# Shaping an antibody Fv against the sulfurtransferase RDL1

The target was the mitochondrial thiosulfate sulfurtransferase RDL1 from Hanseniaspora, or possibly one domain of it.

Target sequence: MGSNPSSLKLHDFNSVNTIIASPDYPKNITLVDVREFSELQKSGKIPGAINVPFNSQPSAFKYDQATWEESFANVPKPALDQELVFYCAAGRRAKAAADVAAEAGYENLGVYTGSFTDWQNNKGKTEAV

The site lay mainly along the helical stretch from Arg92 to Ala102, which mixes charged and small nonpolar side chains. Around it were the N-terminal segment, a helix carrying Glu39 and a loop containing Asn55 and Pro58.

Starting Fv: VH: EVQLLESGGDLIQPGGSLRLSCAASGVTIKKNYFSWVRQAPGKGLEWVSIIYIIGITHYADSVKGRFTISRDNSKNTLYLQMHSLRAEDTAVYYCARLNLLLDMDVWGKGTTVTVSS VL: DIVMTQSPSFLSASVGDRVTITCRASQGIDDEVAWYQQKPGKAPKLLIQADLKLASGVPSRFSGSGSGTEFTLTISSLQPEDFATYYCQQEYGDSWTFGQGTKVEIK

Folding the sequences together gives this model.
Amino acid sequence: MGSNPSSLKLHDFNSVNTIIASPDYPKNITLVDVREFSELQKSGKIPGAINVPFNSQPSAFKYDQATWEESFANVPKPALDQELVFYCAAGRRAKAAADVAAEAGYENLGVYTGSFTDWQNNKGKTEAV
Amino acid sequence: EVQLLESGGDLIQPGGSLRLSCAASGVTIKKNYFSWVRQAPGKGLEWVSIIYIIGITHYADSVKGRFTISRDNSKNTLYLQMHSLRAEDTAVYYCARLNLLLDMDVWGKGTTVTVSS
Amino acid sequence: DIVMTQSPSFLSASVGDRVTITCRASQGIDDEVAWYQQKPGKAPKLLIQADLKLASGVPSRFSGSGSGTEFTLTISSLQPEDFATYYCQQEYGDSWTFGQGTKVEIK
């Protein structure tokens, strides 16, 4: 019914590590890495995450289907009811991307606030790109 | 045209409190990111705080626990509430609008706070 | 906090000179740096965005480069209106910091 601006979920290493270990992942929750692709090339990403670069594509979650497909050829646009969890290097871009997604009508949003820096500090598993 | 106008700067004694205002025109406070940045006399820029569209706030360590950024959407106005003021808080305070990349692309003229013992 | 160290803090240059200002981060921050120009008595003005593109209205003689820990602002041919103080700012985390500034004066 009405939107609730305080419904954003905040995640830490343990909750994200549990997400990726779940047999339902990645169907149930989409991890969104909003770093630029060159950052993923250097460090890898959290396993199963999709890459939607924030600095180069800040309005991505507001794109229509055609624009999304042209911008992200092999990444399906998440449905509005999909649970999304955003991360970047240190949290700034992830929070901004979640704001854009909320404005676009996504209601099931989370942010991994420590992001990839925290993931690396905790020795989280990574996937090469 | 986006314009920001700060007010509320004053001369105040250490330990005092002050609220700065930033009136916005040409932009909606609720739909945009905003920051406060300060500059002590003869010194460089120091970021103070940010408020995100969804209301998340962050602060520089130097002001954490003493300053609060907030907004009144009905008045299209951003605020910086300052408590427990110290001499090192003496500065020109700017409000700034952040673009989608979170760079500060519109700045106000500044308002001067002087904390004098 | 991430410390941003600019060099030089001060330089004197002539119109037409190529000017280079360096900003070093105390840790890796990839491309999370913006650049600002400030003239005396005025508010700062955005020059270089975090994606290294020029802000609206900024002349092409300005350019930004760098990644990781070292970032550079270049003015290819200094003009009279470019005499100002320049600041880098890291935007990597939730607590943003500016460099101490580089004052460019005419000589």

Binder residues are marked HC (heavy chain) or LC (light chain) and numbered sequentially along each chain; unmarked residues belong to the target. All structures and outcomes here were computed by structure prediction, and none was measured.

## 1. HC I54L and I56L

The first variant replaced two isoleucines in CDR-H2. Their original contacts were unknown, because the starting Fv could not be placed reliably on the target. The variant's predicted affinity increased, and it became the parent sequence.

HC Leu54 settled among Pro5, Leu8, Ala98, Asp99 and Ala102, with its backbone hydrogen-bonded to Asp99. HC Leu56 lay against Leu8, Leu10 and Lys95. Leucine branches farther from the backbone than isoleucine and may have fitted this largely nonpolar patch better, though the two changes could not be separated.

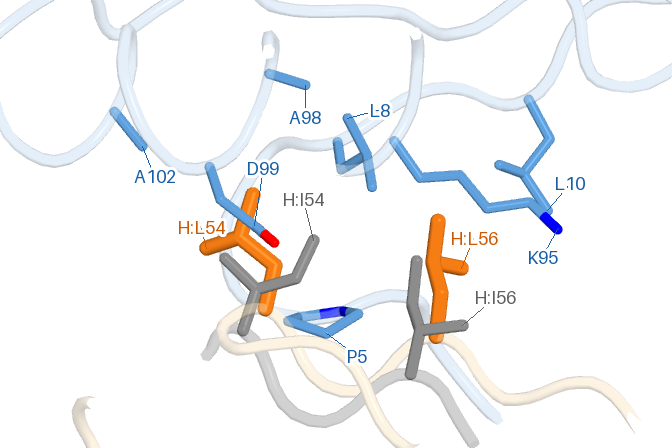
HC I54L and I56L, with old side chains in gray, new ones in orange and target residues, including Leu8, Leu10 and Asp99, in blue. These views use one predicted model apiece and draw its polar contacts as dashes; some don't hold up in repeat predictions, and the text doesn't count them.

## 2. HC L56W and LC D30Y

HC Leu56 had touched Leu8, Leu10 and Lys95, while LC Asp30 sat near the similarly charged Glu39. With tryptophan and tyrosine in their places, the binder's modelled hold tightened, and both were carried forward.

HC Trp56 extended its reach to Asn4 and Pro5, LC Tyr30 rested against Glu39, and HC Thr57 gained hydrogen bonds to Ser3. Added surface and relief of charge repulsion may both have helped, even though salt bridges to Arg92 and Lys95 were lost.

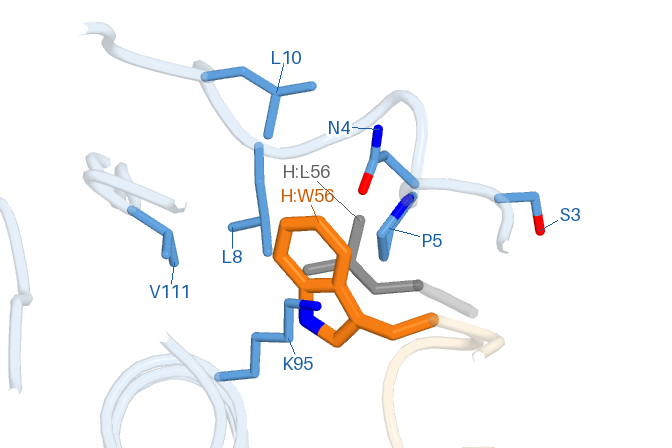
HC L56W beside Asn4, Pro5, Leu8, Leu10 and Lys95.

## 3. HC Y33W

In CDR-H1, HC Tyr33 had contacted Asp99 and hydrogen-bonded to the backbone of Ala96. With Y33W, the binder was predicted to grip the target better, and the change was kept.

The indole covered Ala96, Asp99 and Val100 and formed a hydrogen bond to Asp99. Tryptophan probably suited this part of the helix because it offered both a broad face for small nonpolar residues and a donor for the acid.

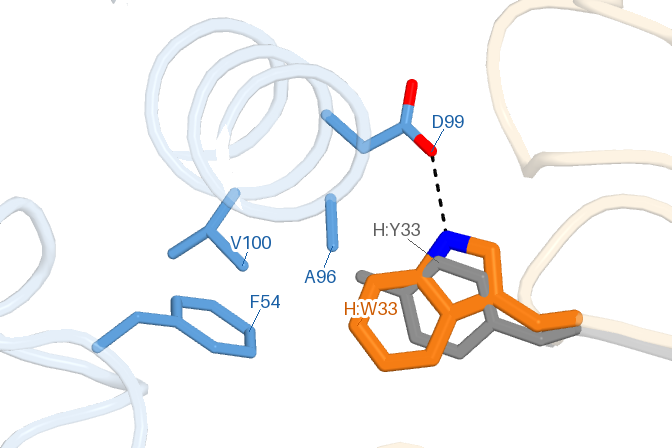
HC Y33W with Phe54, Ala96, Asp99 and Val100.

## 4. HC Y52A and I53V

Both changes shortened CDR-H2 side chains. HC Tyr52 had lain across Lys95 and Ala96, while HC Ile53 touched Asp99 and Glu103 and made a backbone hydrogen bond to Asp99. Predicted affinity decreased sharply, so the parent sequence stood.

HC Ala52 only grazed Asp99. HC Val53 kept its Asp99 interactions but missed Glu103, and HC Trp33 slipped off Val100. Removing the aromatic ring seemed the likelier cause, but neither change was tested alone.

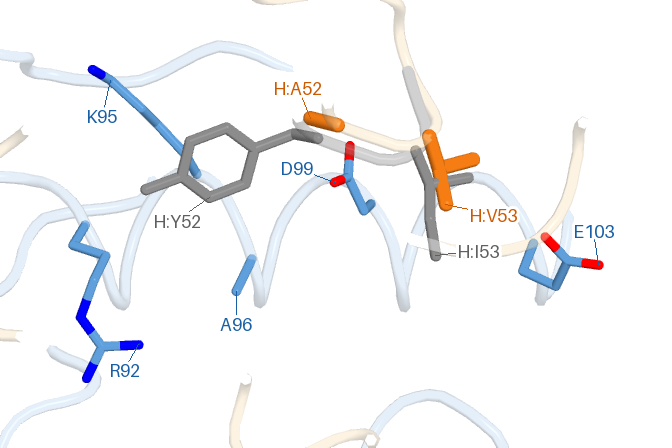
HC Y52A and I53V near Lys95, Ala96, Asp99 and Glu103.

## 5. HC L54K and T57W, LC Y30D and E91Q

HC Leu54 had occupied the patch around Pro5 and Leu8, and HC Thr57 had hydrogen-bonded to Ser3. LC Tyr30 touched Glu39 and Lys42, and the backbone of LC Glu91 bonded to Arg92. With all four changes, the computed hold loosened, and the variant was dropped.

HC Lys54 lost Leu8, HC Trp57 touched Gly2 and Ser3 without the hydrogen bonds, and LC Asp30 again put an acid beside Glu39. LC Gln91 kept its bond to Arg92. Any of the first three could have outweighed the contacts gained elsewhere.

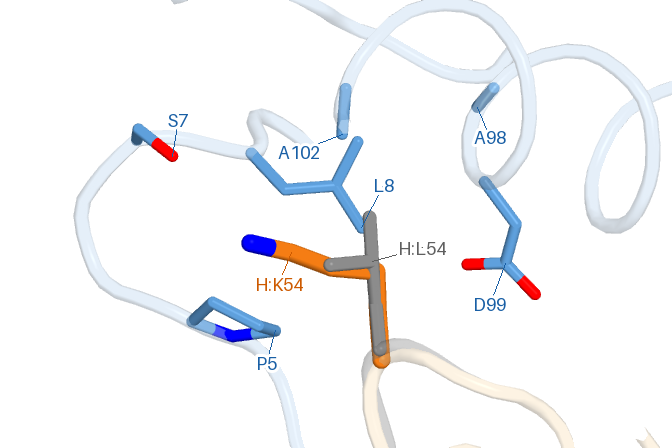
HC L54K among Pro5, Leu8, Asp99 and Ala102.

## 6. HC W56L and H58D, LC E32D and E91I

HC Trp56 had spread over the N-terminal segment, Lys95, Val111 and Thr113, whereas HC His58 only brushed Gly2. LC Glu32 bonded to Asn55 and paired with Arg93 but lay near Glu39; LC Glu91 had its backbone bond to Arg92. This variant was predicted to grip better and became the parent sequence.

HC Asp58 formed a salt bridge with Lys95 and touched Arg92. The shorter LC Asp32 kept Asn55 but lost both the Arg93 pairing and the unfavorable approach to Glu39. HC Leu56 returned to its smaller footprint, LC Ile91 made no lasting contact, and the Ser3 bonds disappeared. Better placement of charge plausibly compensated, although no single change could take the credit.

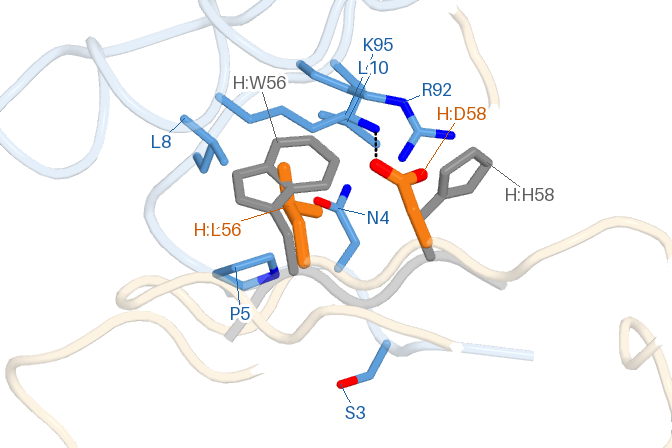
HC W56L and H58D with Leu8, Leu10, Arg92 and Lys95.

## 7. HC W33Y and LC Y30D

These reversions removed HC Trp33 from Ala96, Asp99 and Val100, and LC Tyr30 from Glu39. The variant's modelled affinity decreased, and both parent residues stayed.

HC Tyr33 recovered its bond to the Ala96 backbone but lost Val100 and the hydrogen bond to Asp99. LC Asp30 bonded to Ser38. The result agreed with the preference for tryptophan in variant 3, leaving the light chain's share uncertain.

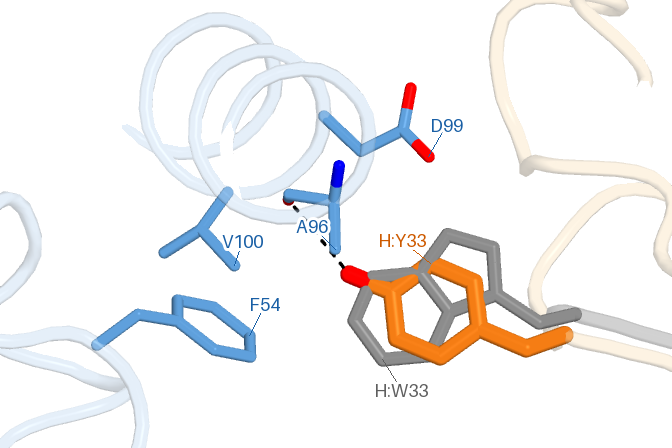
HC W33Y beside Ala96, Asp99 and Val100.

## 8. LC D94N

LC Asp94, in CDR-L3, had made a backbone hydrogen bond to Arg92. With D94N, the predicted hold was essentially unchanged, and the parent sequence was retained.

LC Asn94 touched Ala90 and bonded to the backbones of Ala90 and Arg92, while LC Asp32 gained a salt bridge to Arg92. A negative charge at LC 94 thus appeared dispensable.

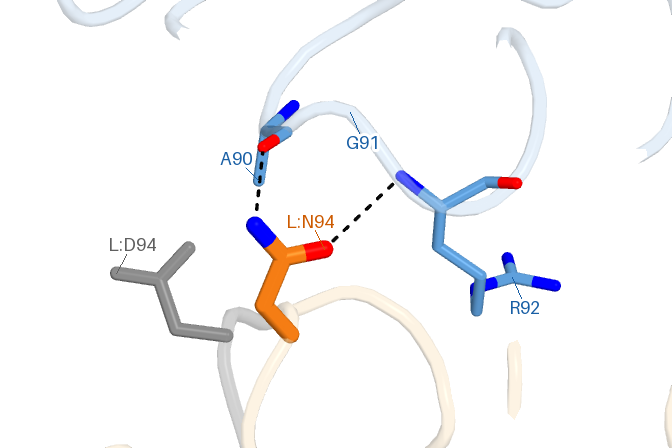
LC D94N next to Ala90, Gly91 and Arg92.

## 9. HC L102R and LC D32E

HC Leu102, in CDR-H3, had nestled against Phe54 and Ala96, and LC Asp32 had hydrogen-bonded to Asn55. With these changes, the binder was expected to grip about as well as before, and neither was adopted.

HC Arg102 gave up the nonpolar contacts and bonded to Asn55, which LC Glu32 now merely touched. Gains and losses may have balanced.

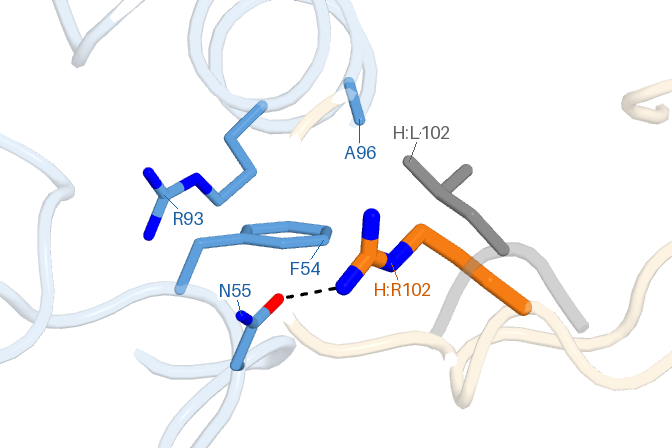
HC L102R with Phe54, Asn55, Arg93 and Ala96.

## 10. HC L56N

HC Leu56 had contacted Leu8, Leu10 and Lys95. The L56N variant's computed affinity decreased, so leucine stayed.

HC Asn56 kept only Lys95, and new contacts from LC Tyr92 to Glu39 and Arg93 did not make up the difference. Leucine and tryptophan had both covered the two target leucines, suggesting that this position needed hydrophobic surface that a small amide could not supply.

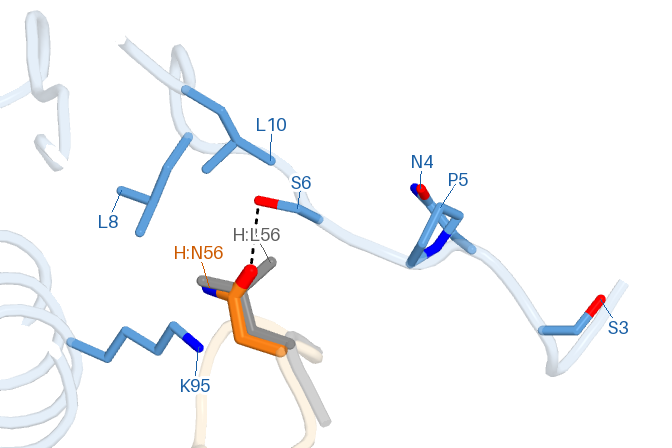
HC L56N near Leu8, Leu10 and Lys95.

## 11. HC D58Y and LC D94A

HC Asp58 had paired with Lys95 and touched Arg92, to which LC Asp94 made a backbone bond. With both acids replaced, the modelled hold loosened greatly, and the variant was discarded.

HC Tyr58 only skimmed Lys95, and LC Ala94 scarcely reached Ala90. Since neutralizing LC 94 had been tolerated in variant 8, the broken salt bridge was the stronger suspect, though alanine's lost hydrogen bond could also have mattered.

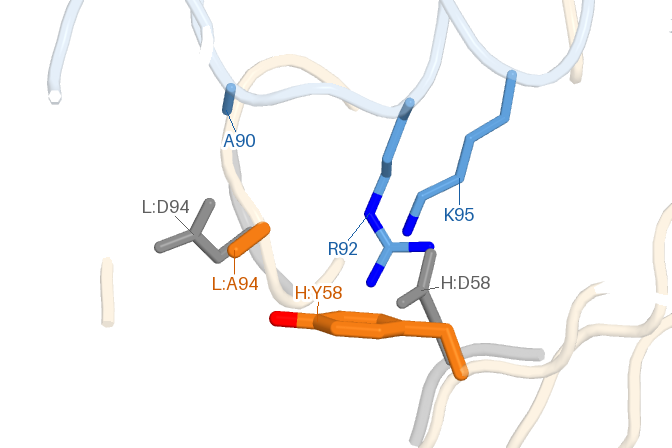
HC D58Y and LC D94A with Ala90, Arg92 and Lys95.

## 12. HC L100Y and LC D94Q

HC Leu100 had rested on Pro58, and LC Asp94 had its backbone bond to Arg92. With these changes, the binder was predicted to grip worse, and the parent sequence was kept.

HC Tyr100 retained Pro58 and bonded to Lys62, while LC Gln94 retained Arg92 and bonded to the Ala90 backbone. Apart from LC Asp32 now lying near Glu39, the contacts offered little explanation for the decline.

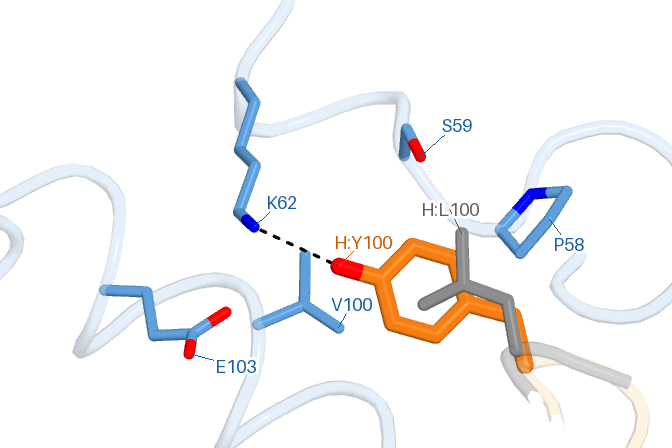
HC L100Y beside Pro58, Ser59 and Lys62.

## 13. HC I53Y and L102I

HC Ile53 had contacted Asp99 and bonded to it through the backbone, while HC Leu102 touched Phe54 and Ala96. Predicted affinity fell steeply, and neither change was kept.

HC Tyr53 preserved the Asp99 interactions and added Glu103; HC Ile102 lost Ala96. These modest differences did not account for so large a drop. The bulky ring or the new branching may have strained a loop.

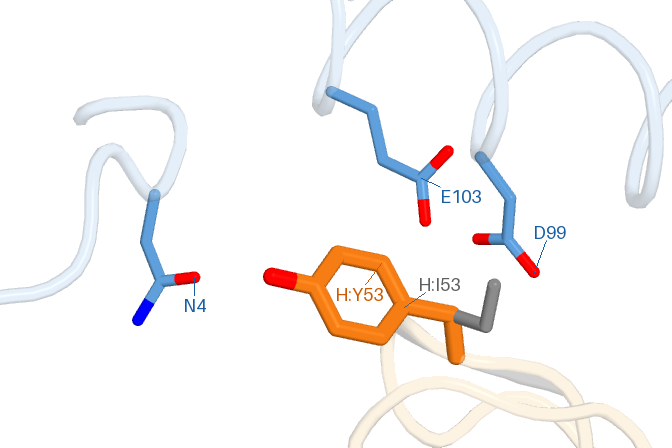
HC I53Y with Asn4, Asp99 and Glu103.

## 14. HC D103Y and M104A

Neither HC Asp103 nor HC Met104, in CDR-H3, had made steady contact with the target. With both replaced, the computed hold tightened, and this variant became the parent sequence.

The new residues also stayed clear of the target, so contacts could not explain the gain. An indirect effect on the loop carrying HC Leu100, Leu101 and Leu102 was one possibility.

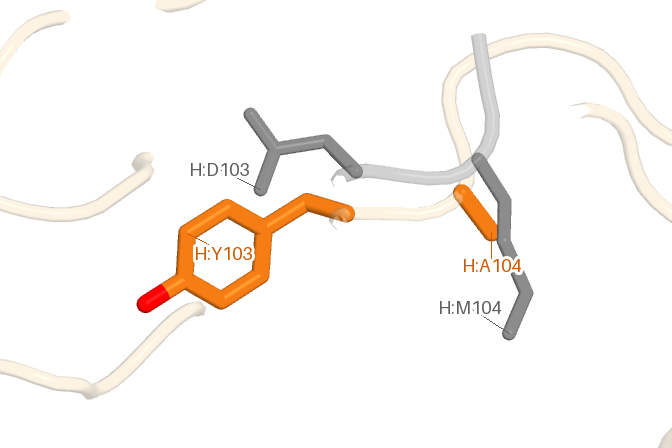
HC D103Y and M104A, with no target residue close enough to be drawn.

## 15. LC D31T and Y92N

LC Asp31 had just brushed Asn55, and LC Tyr92 had leaned against Ala89. With these changes, the binder was expected to grip worse, so both were rejected.

LC Thr31 made no persistent contact, and LC Asn92 only grazed Glu39 and Arg93. Losing the ring against Ala89 was a plausible cause, though it was not isolated.

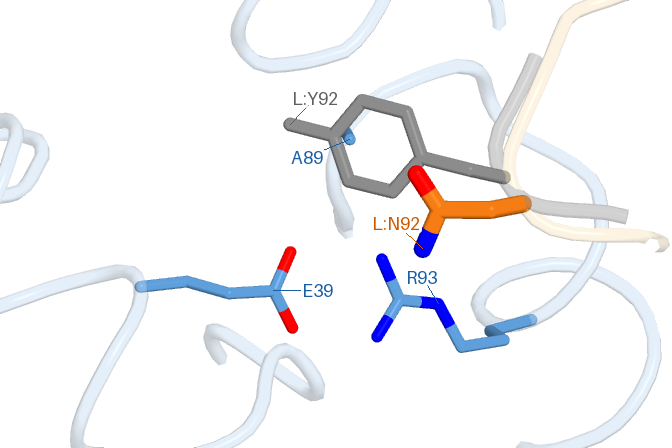
LC Y92N among Glu39, Ala89 and Arg93.

## The best design and what the target wants

Variant 14 was the best overall, with a confidently modelled interface and far stronger predicted binding than the start. It carried HC Y33W, I54L, I56L, H58D, D103Y and M104A, with LC D30Y, E32D and E91I.

Final Fv: VH: EVQLLESGGDLIQPGGSLRLSCAASGVTIKKNWFSWVRQAPGKGLEWVSIIYILGLTDYADSVKGRFTISRDNSKNTLYLQMHSLRAEDTAVYYCARLNLLLYADVWGKGTTVTVSS VL: DIVMTQSPSFLSASVGDRVTITCRASQGIYDDVAWYQQKPGKAPKLLIQADLKLASGVPSRFSGSGSGTEFTLTISSLQPEDFATYYCQQIYGDSWTFGQGTKVEIK

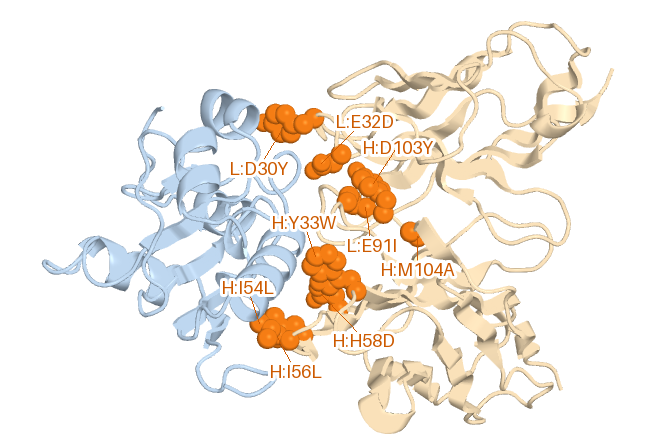
The final complex, with the target in pale blue, the binder in pale orange and side chains that differ from the start as orange spheres.

The predictions favored an interface carried mainly by the heavy chain. The clearest preferences were tryptophan at HC 33, covering Ala96 and Val100 while bonding to Asp99, and a hydrophobic side chain at HC 56 against Leu8 and Leu10. Combined changes also supported tyrosine at HC 52, leucine at HC 54 and aspartate at HC 58 opposite Lys95. The backbones of HC Ile53 and Leu54 bonded to Asp99.

Around this core, the favored design placed leucines at HC 100 to 102 against Pro58, Asn55, Arg92 and Ala96. LC Tyr30 met Glu39, LC Asp32 bonded to Asn55, LC Tyr92 touched Ala89 and LC Trp96 lay against Arg92.

The predictions argued against a small polar residue at HC 56 and, less directly, against lysine at HC 54, an acid at LC 30, removing the rings at HC 52 or LC 92, a bulky ring at HC 53, and giving up the Lys95 salt bridge. Extra hydrogen bonds at the periphery did not reliably improve predicted binding.